Substitutions in a minibinder against 6-carboxy-5,6,7,8-tetrahydropterin synthase

The target is 6-carboxy-5,6,7,8-tetrahydropterin synthase, with the sequence: MSISVTLSFRWPMGHRILGLEGEGSKCRNIHGHNWTADVELPNDDGELEFGEVKRALGDWIEGVLDHGFLVEDSDPFRAYLMEHELKHYTIVGPPTTEAVCELLAHQCHRLLHVSPLKVHVLEGYRNAATWYQDVTLKGFR

The starting binder is: MSEKEKIKKIKEKFQKKAKELAKELPEEKRPLVLEKFSKIRLFDPDDLDISYEFRVFRVKRFVESLK

The two are predicted to dock like this:
């Protein structure tokens, strides 16, 4: 892979992570961040339509995540969000920064039929996670 | 079938499929696949088939990279 393009997104979203102990236990409280994501897509043949791809993923983020709450399926807060018709998206397992990386890679697959090379998510200003495409370096074979 | 049961069934189906796909590799490389995909993350419990498909796609891509 020699050519790639990076699409950037920013949105506010709430979440919490249940079951953490010690220093991480404060994350069990309902809270939110300004999230940013950089999604690196392959484009070796230059065929990627930037505007359409950015719009498709951006429209999904805006429609589904933006100003909403990312909730674990077993979190009792999910029932409250549903009862009060508050915007949320449910995932199976803890809604960590790593989970957001994987979620965006999932949406690239679902919406664009493309696996990103890399997804970098920043939670606020300092906490980040990066997901990489599941491959090894061919040169070692 | 309850949501919890659907989630359990999809996780079991994925683990079985990942083990099957790893058999395309020599025995010494199979643990690399199984360890990398020992935990799975699913999204949208109302559409678990799409999460499963993405996970299988990831395993296949990784297996090919080890060949």
């Amino acid at each position: 892979m020699s050519i790639s393009v990076t699409l950037s997104f920013r949105w506010p979203m709430g979440h919490r992570i249940l079951g953490l102990e010690g220093e991480g236990s404060k994350c069990r409280n309902i809270h939110g961040h300004n999230w940013t994501a950089d999604v690196e897509l392959p484009n070796d043949d230059g065929e990627l339509e930037f505007g359409e791809v950015k719009r498709a993923l951006g429209d999904w983020i805006e429609g589904v995540l933006d100003h909403g709450f990312l909730v674990e399926d077993s979190d009792p807060f999910r029932a409250y969000l549903m009862e009060h018709e508050l915007k949320h998206y449910t995932i199976v397992g803890p809604p960590t920064t790593e989970a957001v990386c994987e979620l965006l890679a999932h949406q690239c697959h679902r919406l664009l039929h493309v696996s990103p090379l890399k997804v970098h998510v920043l939670e606020g200003y300092r906490n980040a996670a990066t997901w990489y495409q599941d491959v090894t370096l061919k040169g070692f074979r | 079938m309850s949501e919890k049961e659907k989630i359990k069934k999809i996780k079991e189906k994925f683990q079985k499929k990942a083990k099957e796909l790893a058999k395309e590799l020599p025995e010494e490389k199979r643990p690399l696949v199984l360890e990398k995909f020992s935990k799975i993350r699913l999204f949208d419990p109302d559409d678990l088939d799409i999460s499963y498909e993405f996970r299988v796609f990831r395993v296949k891509r990784f297996v090919e990279s080890l060949k």

Every structure and outcome here is a computer prediction, and none comes from a laboratory measurement.

Q: The starting binder is the first reference for comparison. Its loop residue L42 lies against target V92, their backbones hydrogen-bonded, and its F57, in helix 3, rests on target H109 and S115. Do L42M and F57S sacrifice predicted binding strength?

A: No, predicted strength improves, and this variant becomes the reference. M42 keeps the same contacts, while S57 only grazes target H109. The large ring appears dispensable, though the contacts do not explain the gain.

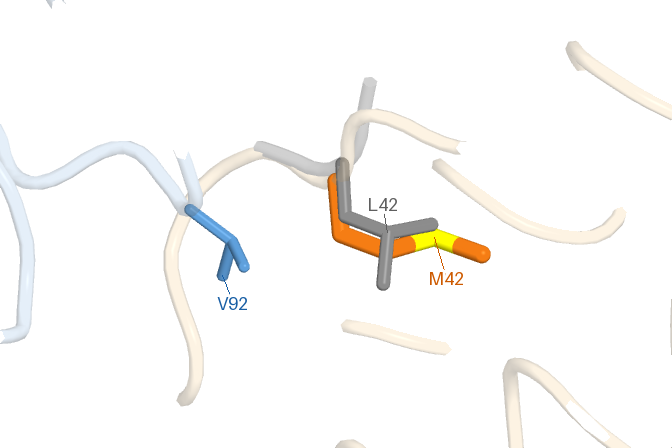
L42M beside target V92, with the old side chain gray, the new one orange and the target blue. The close-ups each come from a single predicted structure, whose polar contacts are dashed; the discussion ignores those that don't recur across predictions.

Q: Binder E53, in helix 3, brushes target H109. Would you expect E53D to bind more strongly or more weakly?

A: More weakly, in the prediction. The shorter D53 hydrogen-bonds to target H109, but binder D44 leaves target Y89. Aspartate's poorer fit in helices may outweigh the new bond.

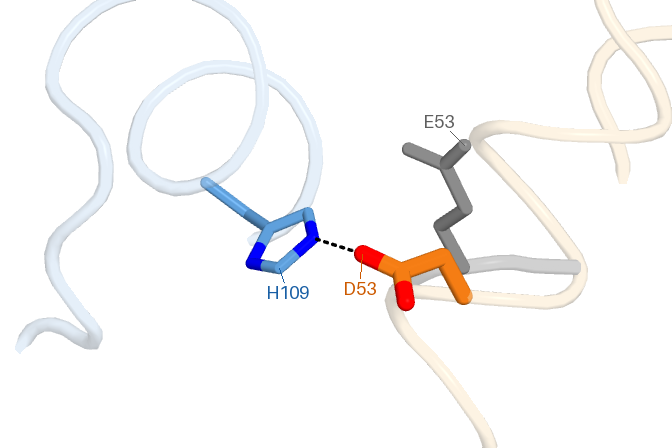
E53D beside target H109.

Q: Binder I7, in helix 1, touches target V92, and F37, in helix 2, touches target D134. Are I7L and F37P worth keeping for predicted binding?

A: No, it declines sharply, and the binder cannot be placed reliably. Proline lacks the backbone NH that a helix needs, making it the likelier culprit.

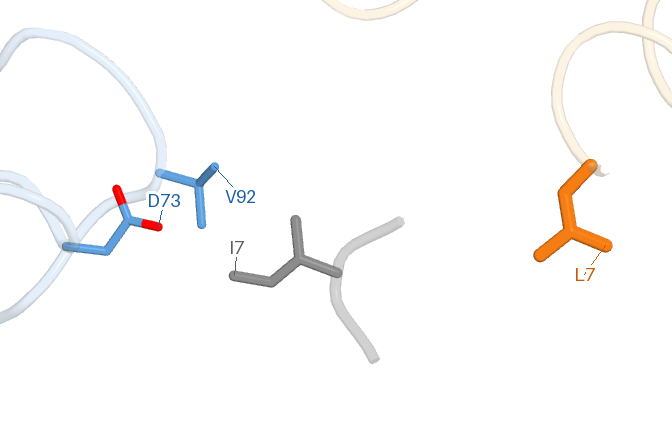
I7L, overlaid on the earlier design's pose, near target D73 and V92.

Q: Binder R58, in helix 3, forms salt bridges with target E102 and D134 and leans on target W131. Does R58Q cost predicted strength?

A: Yes, a great deal. Q58 loses the bridges and hardly reaches target W131. A shorter, neutral side chain presumably cannot link these acids.

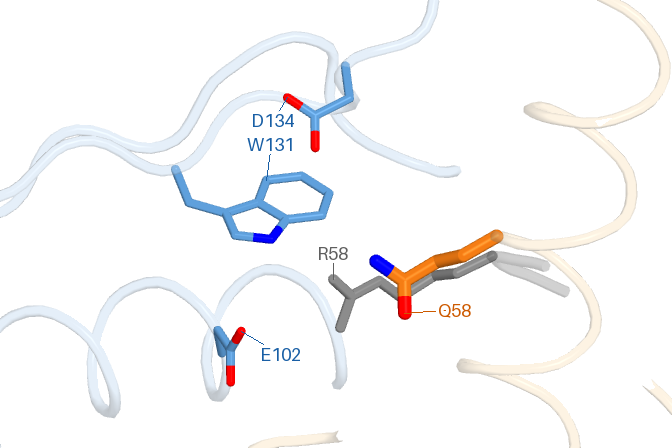
R58Q with target E102, W131 and D134.

Q: Binder F54 sits against A105, H106 and H109 on a target helix. With F54Y, plus R58Y at the bridging arginine, is predicted binding stronger or weaker?

A: Much weaker, with no dependable placement. Losing the arginine's charge could be enough, so the added hydroxyl at 54 cannot be judged.

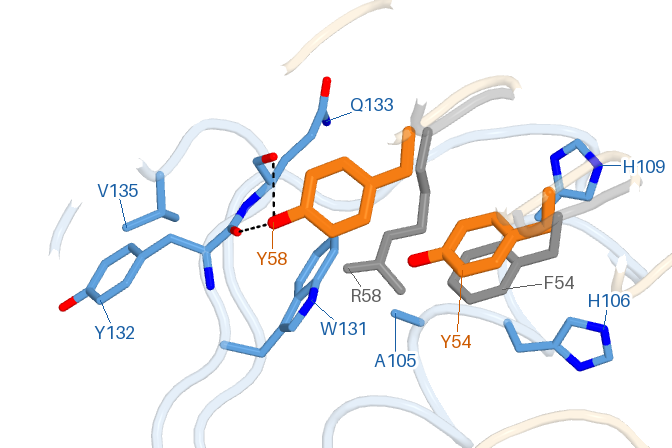
R58Y and F54Y with target A105, H106, H109, W131, Y132, Q133 and V135.

Q: Binder F37 touches target D134, and F62, in helix 3, covers target D134, V135 and T136. Would F37M and F62Y be worth adopting?

A: No, predicted binding drops steeply. M37 finds no lasting contact, and Y62 keeps target D134 and V135 but loses T136. Either change may loosen the hold on this target loop.

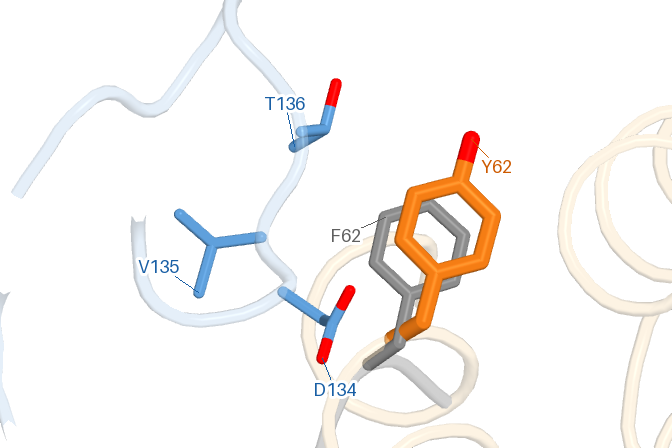
F62Y with target D134, V135 and T136.

Q: Binder M42 pairs with target V92, and R61, in helix 3, lies along target Q133 and V135. Do M42I and R61A give up predicted strength?

A: Yes, heavily, and the complex becomes uncertain. Isoleucine branches near the backbone and might disturb the pairing, while alanine removes a long contact surface. Their effects cannot be separated.

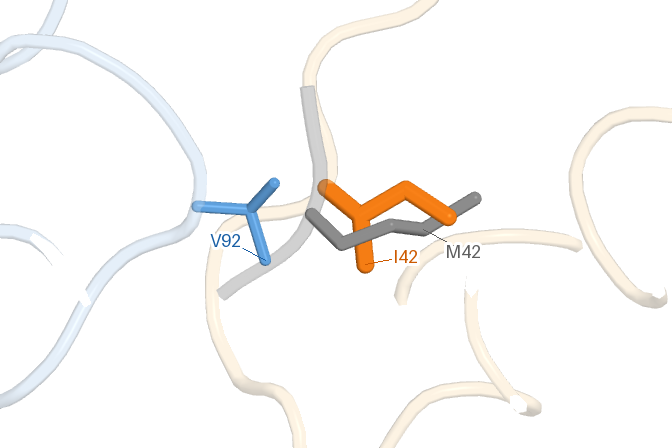
M42I beside target V92.

Q: R58K puts another positive residue where the binder's arginine bridges target E102 and D134. Is the expected result stronger or weaker?

A: Far weaker. K58 touches target W131 and V135 and bonds to the backbone of target Y132, but forms neither salt bridge. Charge alone seems insufficient without arginine's broad, forked tip.

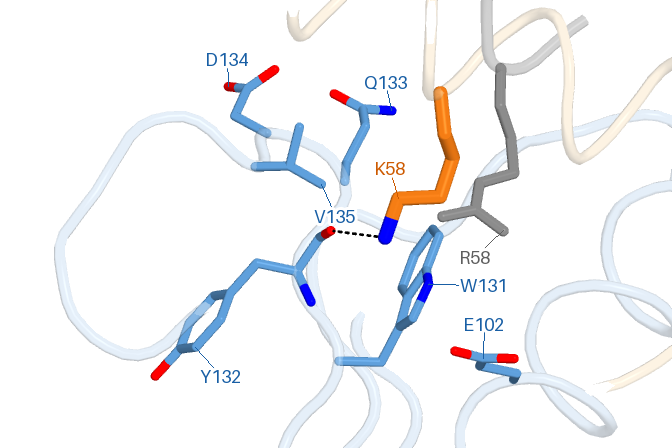
R58K with target E102, W131, Y132, D134 and V135.

Q: The binder's last residue, K67, hydrogen-bonds through its backbone to target K138. Is K67Y worth keeping?

A: No, computed binding falls markedly. Y67 has no persistent contact with the target. Losing a bond at the chain's end hardly explains so large a drop.

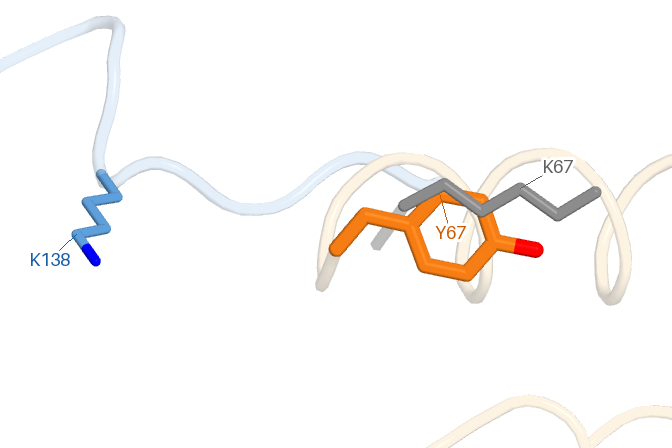
K67Y near target K138.

Q: In binder helix 1, E3 forms a salt bridge with target R78 but sits near the like-charged target D73, and I7 touches target V92. Do E3I and I7A sacrifice predicted strength?

A: Yes, substantially. I3 rests against target D73, and A7 scarcely meets target V92. Relief from repulsion probably cannot repay the lost bridge and hydrophobic contact.

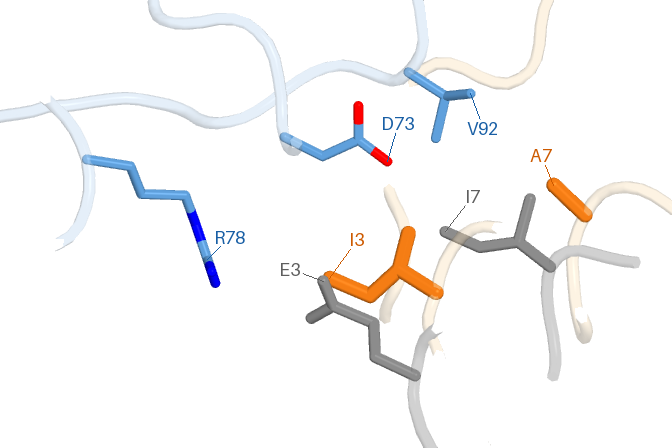
E3I and I7A with target D73, R78 and V92.

Q: Binder F54 lies on target A105, H106 and H109, and F62 on target D134 to T136. Would F54V with F62Y bind more strongly or more weakly?

A: Much more weakly, by prediction, and without a trustworthy placement. Valine may be too small to replace the ring, but F62Y also appeared in an earlier weak variant.

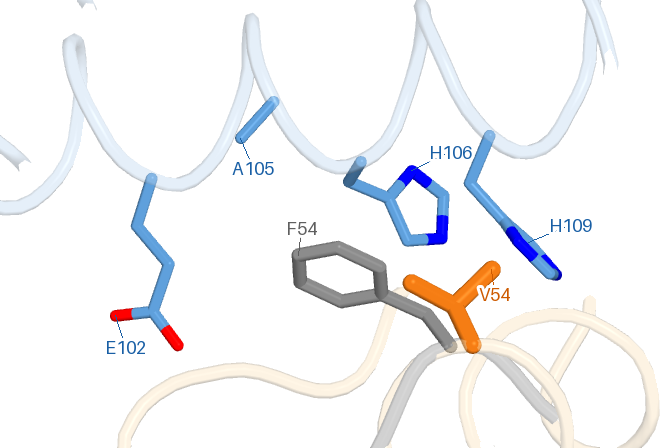
F54V, overlaid on the earlier design's pose, with target E102, A105, H106 and H109.

Q: In binder helix 3, S51 skims target H106, and R61 runs along target Q133 and V135. Do S51L and R61H merit keeping?

A: No, predicted binding declines greatly, and the binder's position is unresolved. Leucine could crowd the interface, or histidine could lack the arginine's reach.

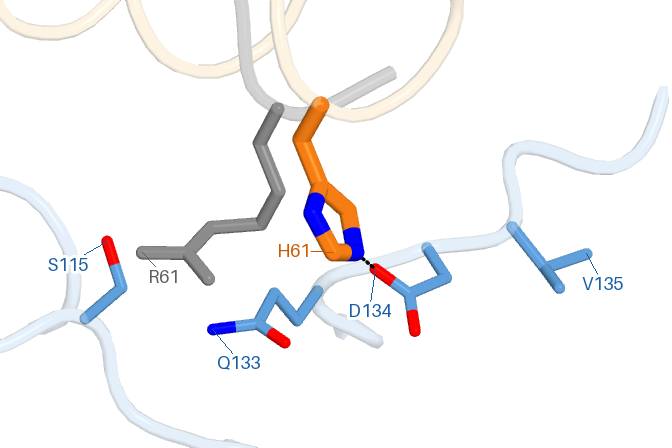
R61H with target S115, Q133, D134 and V135.

Q: R58Y now comes alone, replacing the binder's link to target E102 and D134. Does it sacrifice predicted strength?

A: Yes, severely. Y58 contacts target W131, Q133 and V135 and bonds to the backbone of target Y132. Its salt bridges are gone, as is the one from binder K36 to target D134. As with glutamine and lysine, leaving the acids unpaired is the likely cost.

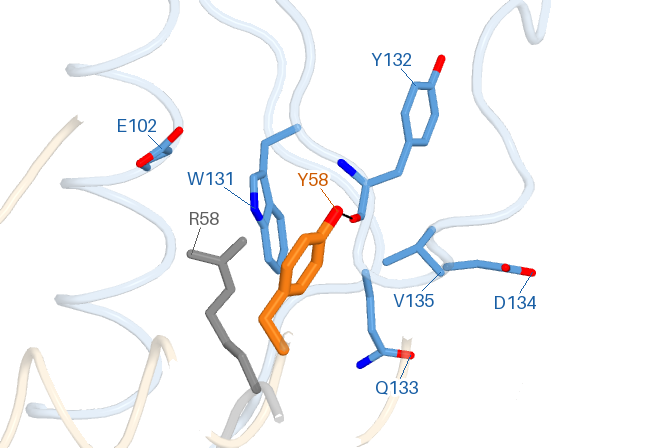
R58Y with target E102, W131, Y132, Q133, D134 and V135.

Q: In the binder's loop, M42 pairs with target V92, and P45 touches target T90. Do M42L and P45I make a stronger or weaker binder?

A: Stronger, in the prediction, and this variant becomes the reference. Both positions keep their partners, while binder D44 gains a backbone hydrogen bond to target Y89 and a salt bridge with target R110. Removing proline may let the loop settle against the target's strand, though the restored leucine could contribute.

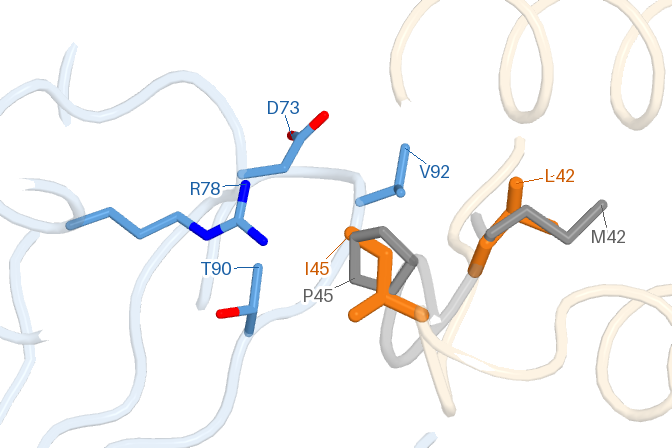
P45I and M42L with target D73, R78, T90 and V92.

Q: Binder loop residue F43 nestles among target I91, E102, L103 and H106, while K67 now has no stable partner. Are F43H and K67Q worth adopting?

A: No, predicted binding falls a long way. H43 loses target I91, and Q67 remains unengaged. A smaller, polar ring probably suits this partly hydrophobic pocket poorly, although it is not tested alone.

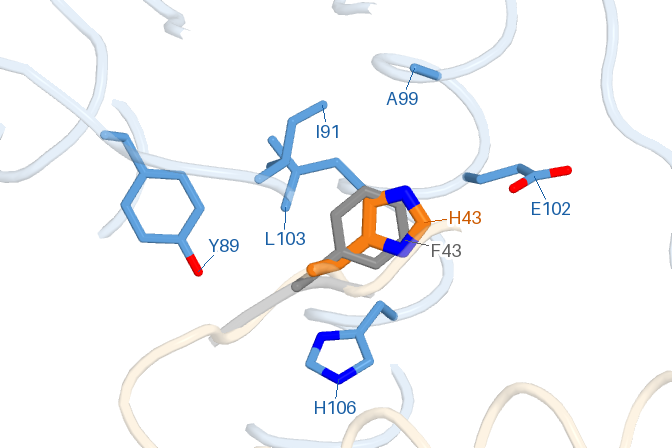
F43H with target Y89, I91, A99, E102, L103 and H106.

Q: Binder F54 covers target A105, H106 and H109. Binder S65, late in helix 3, touches target V135 and hydrogen-bonds with target T136. Do F54L and S65F cost predicted strength?

A: Yes, considerably. L54 loses target A105, F65 touches target T136 without hydrogen bonds, and binder K36 and F37 leave target D134. Less bulk at 54 or more at 65 may shift the binder.

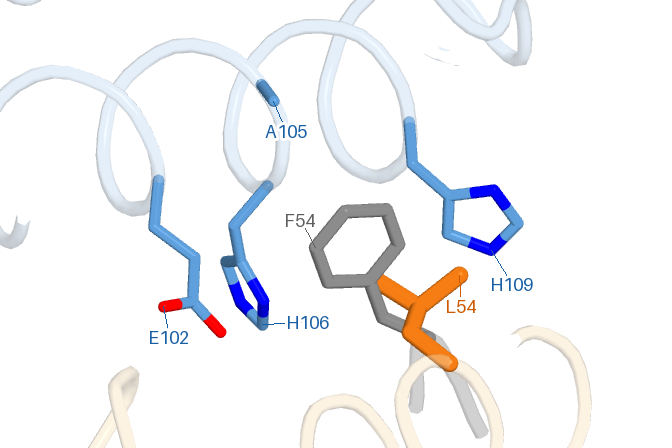
F54L with target E102, A105, H106 and H109.

Q: Binder R55, in helix 3, forms a salt bridge with target E102. Would you expect R55Q to be stronger or weaker?

A: Stronger, as modelled, and it becomes the reference. Q55 hydrogen-bonds to target E102, binder F54 now touches that glutamate, and binder F43 gains a backbone bond to target Y89. With binder R41 and R58 already pairing with the glutamate, a neutral partner may ease crowding of positive charge.

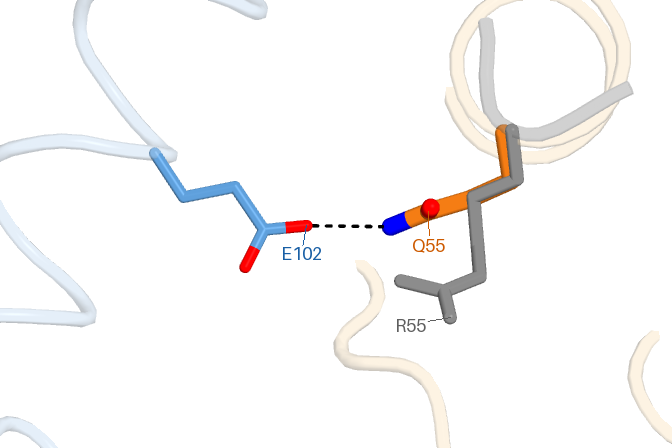
R55Q beside target E102.

Q: Binder F43 fills the pocket by target I91 and L103, and S65 bonds to the backbone of target T136. Are F43W and S65R worth keeping?

A: No, predicted binding declines sharply. W43 leaves the pocket to pair with target V92, R65 touches only target V135, and binder F54, Q55 and R58 lose target E102. Tryptophan may be too large, though S65R could share the blame.

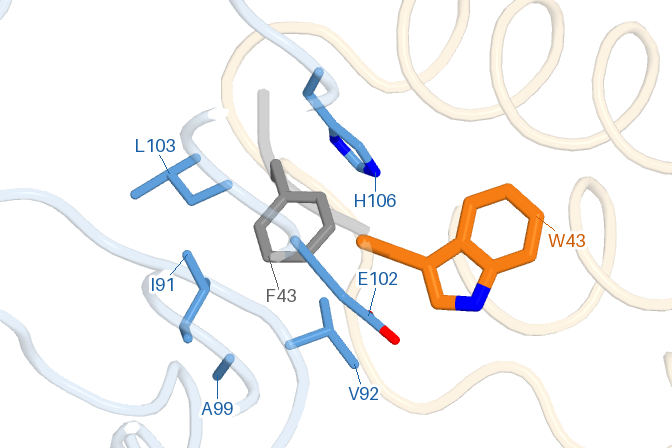
F43W with target I91, V92, A99, E102, L103 and H106.

The best design is the R55Q variant, which also carries P45I and F57S. It has a confidently modelled interface and is predicted to bind far better than the start.

Its sequence is: MSEKEKIKKIKEKFQKKAKELAKELPEEKRPLVLEKFSKIRLFDIDDLDISYEFQVSRVKRFVESLK

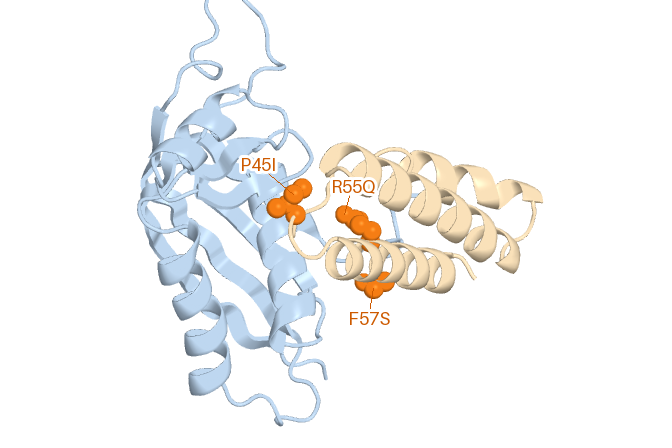
The final complex, with the target pale blue, the binder pale orange and side chains that differ from the start as orange spheres.

The predictions most clearly favor arginine at binder position 58, bridging target E102 and D134. Lysine, glutamine and tyrosine all fall well short there. Nearby, they prefer neutral glutamine to another arginine at 55.

In the binder's loop, they favor leucine or methionine at 42, backbone-paired with target V92, and phenylalanine at 43, between target I91 and L103. Isoleucine suits 45, beside target T90. In helix 3, they favor phenylalanine at 54 against target A105, H106 and H109, with R61, F62 and a small, hydrogen-bonding S65 along target Q133 to T136. Binder E3, I7 and F37 also seem worth retaining, while 57 needs no ring. These preferences rest on paired substitutions and are less certain.

The predictions discourage proline within a helix, aspartate at 53, tyrosine at 67, and resizing the phenylalanines at 43 and 54. New contacts alone are a poor guide, especially when they come at the expense of the salt bridges to target E102 and D134.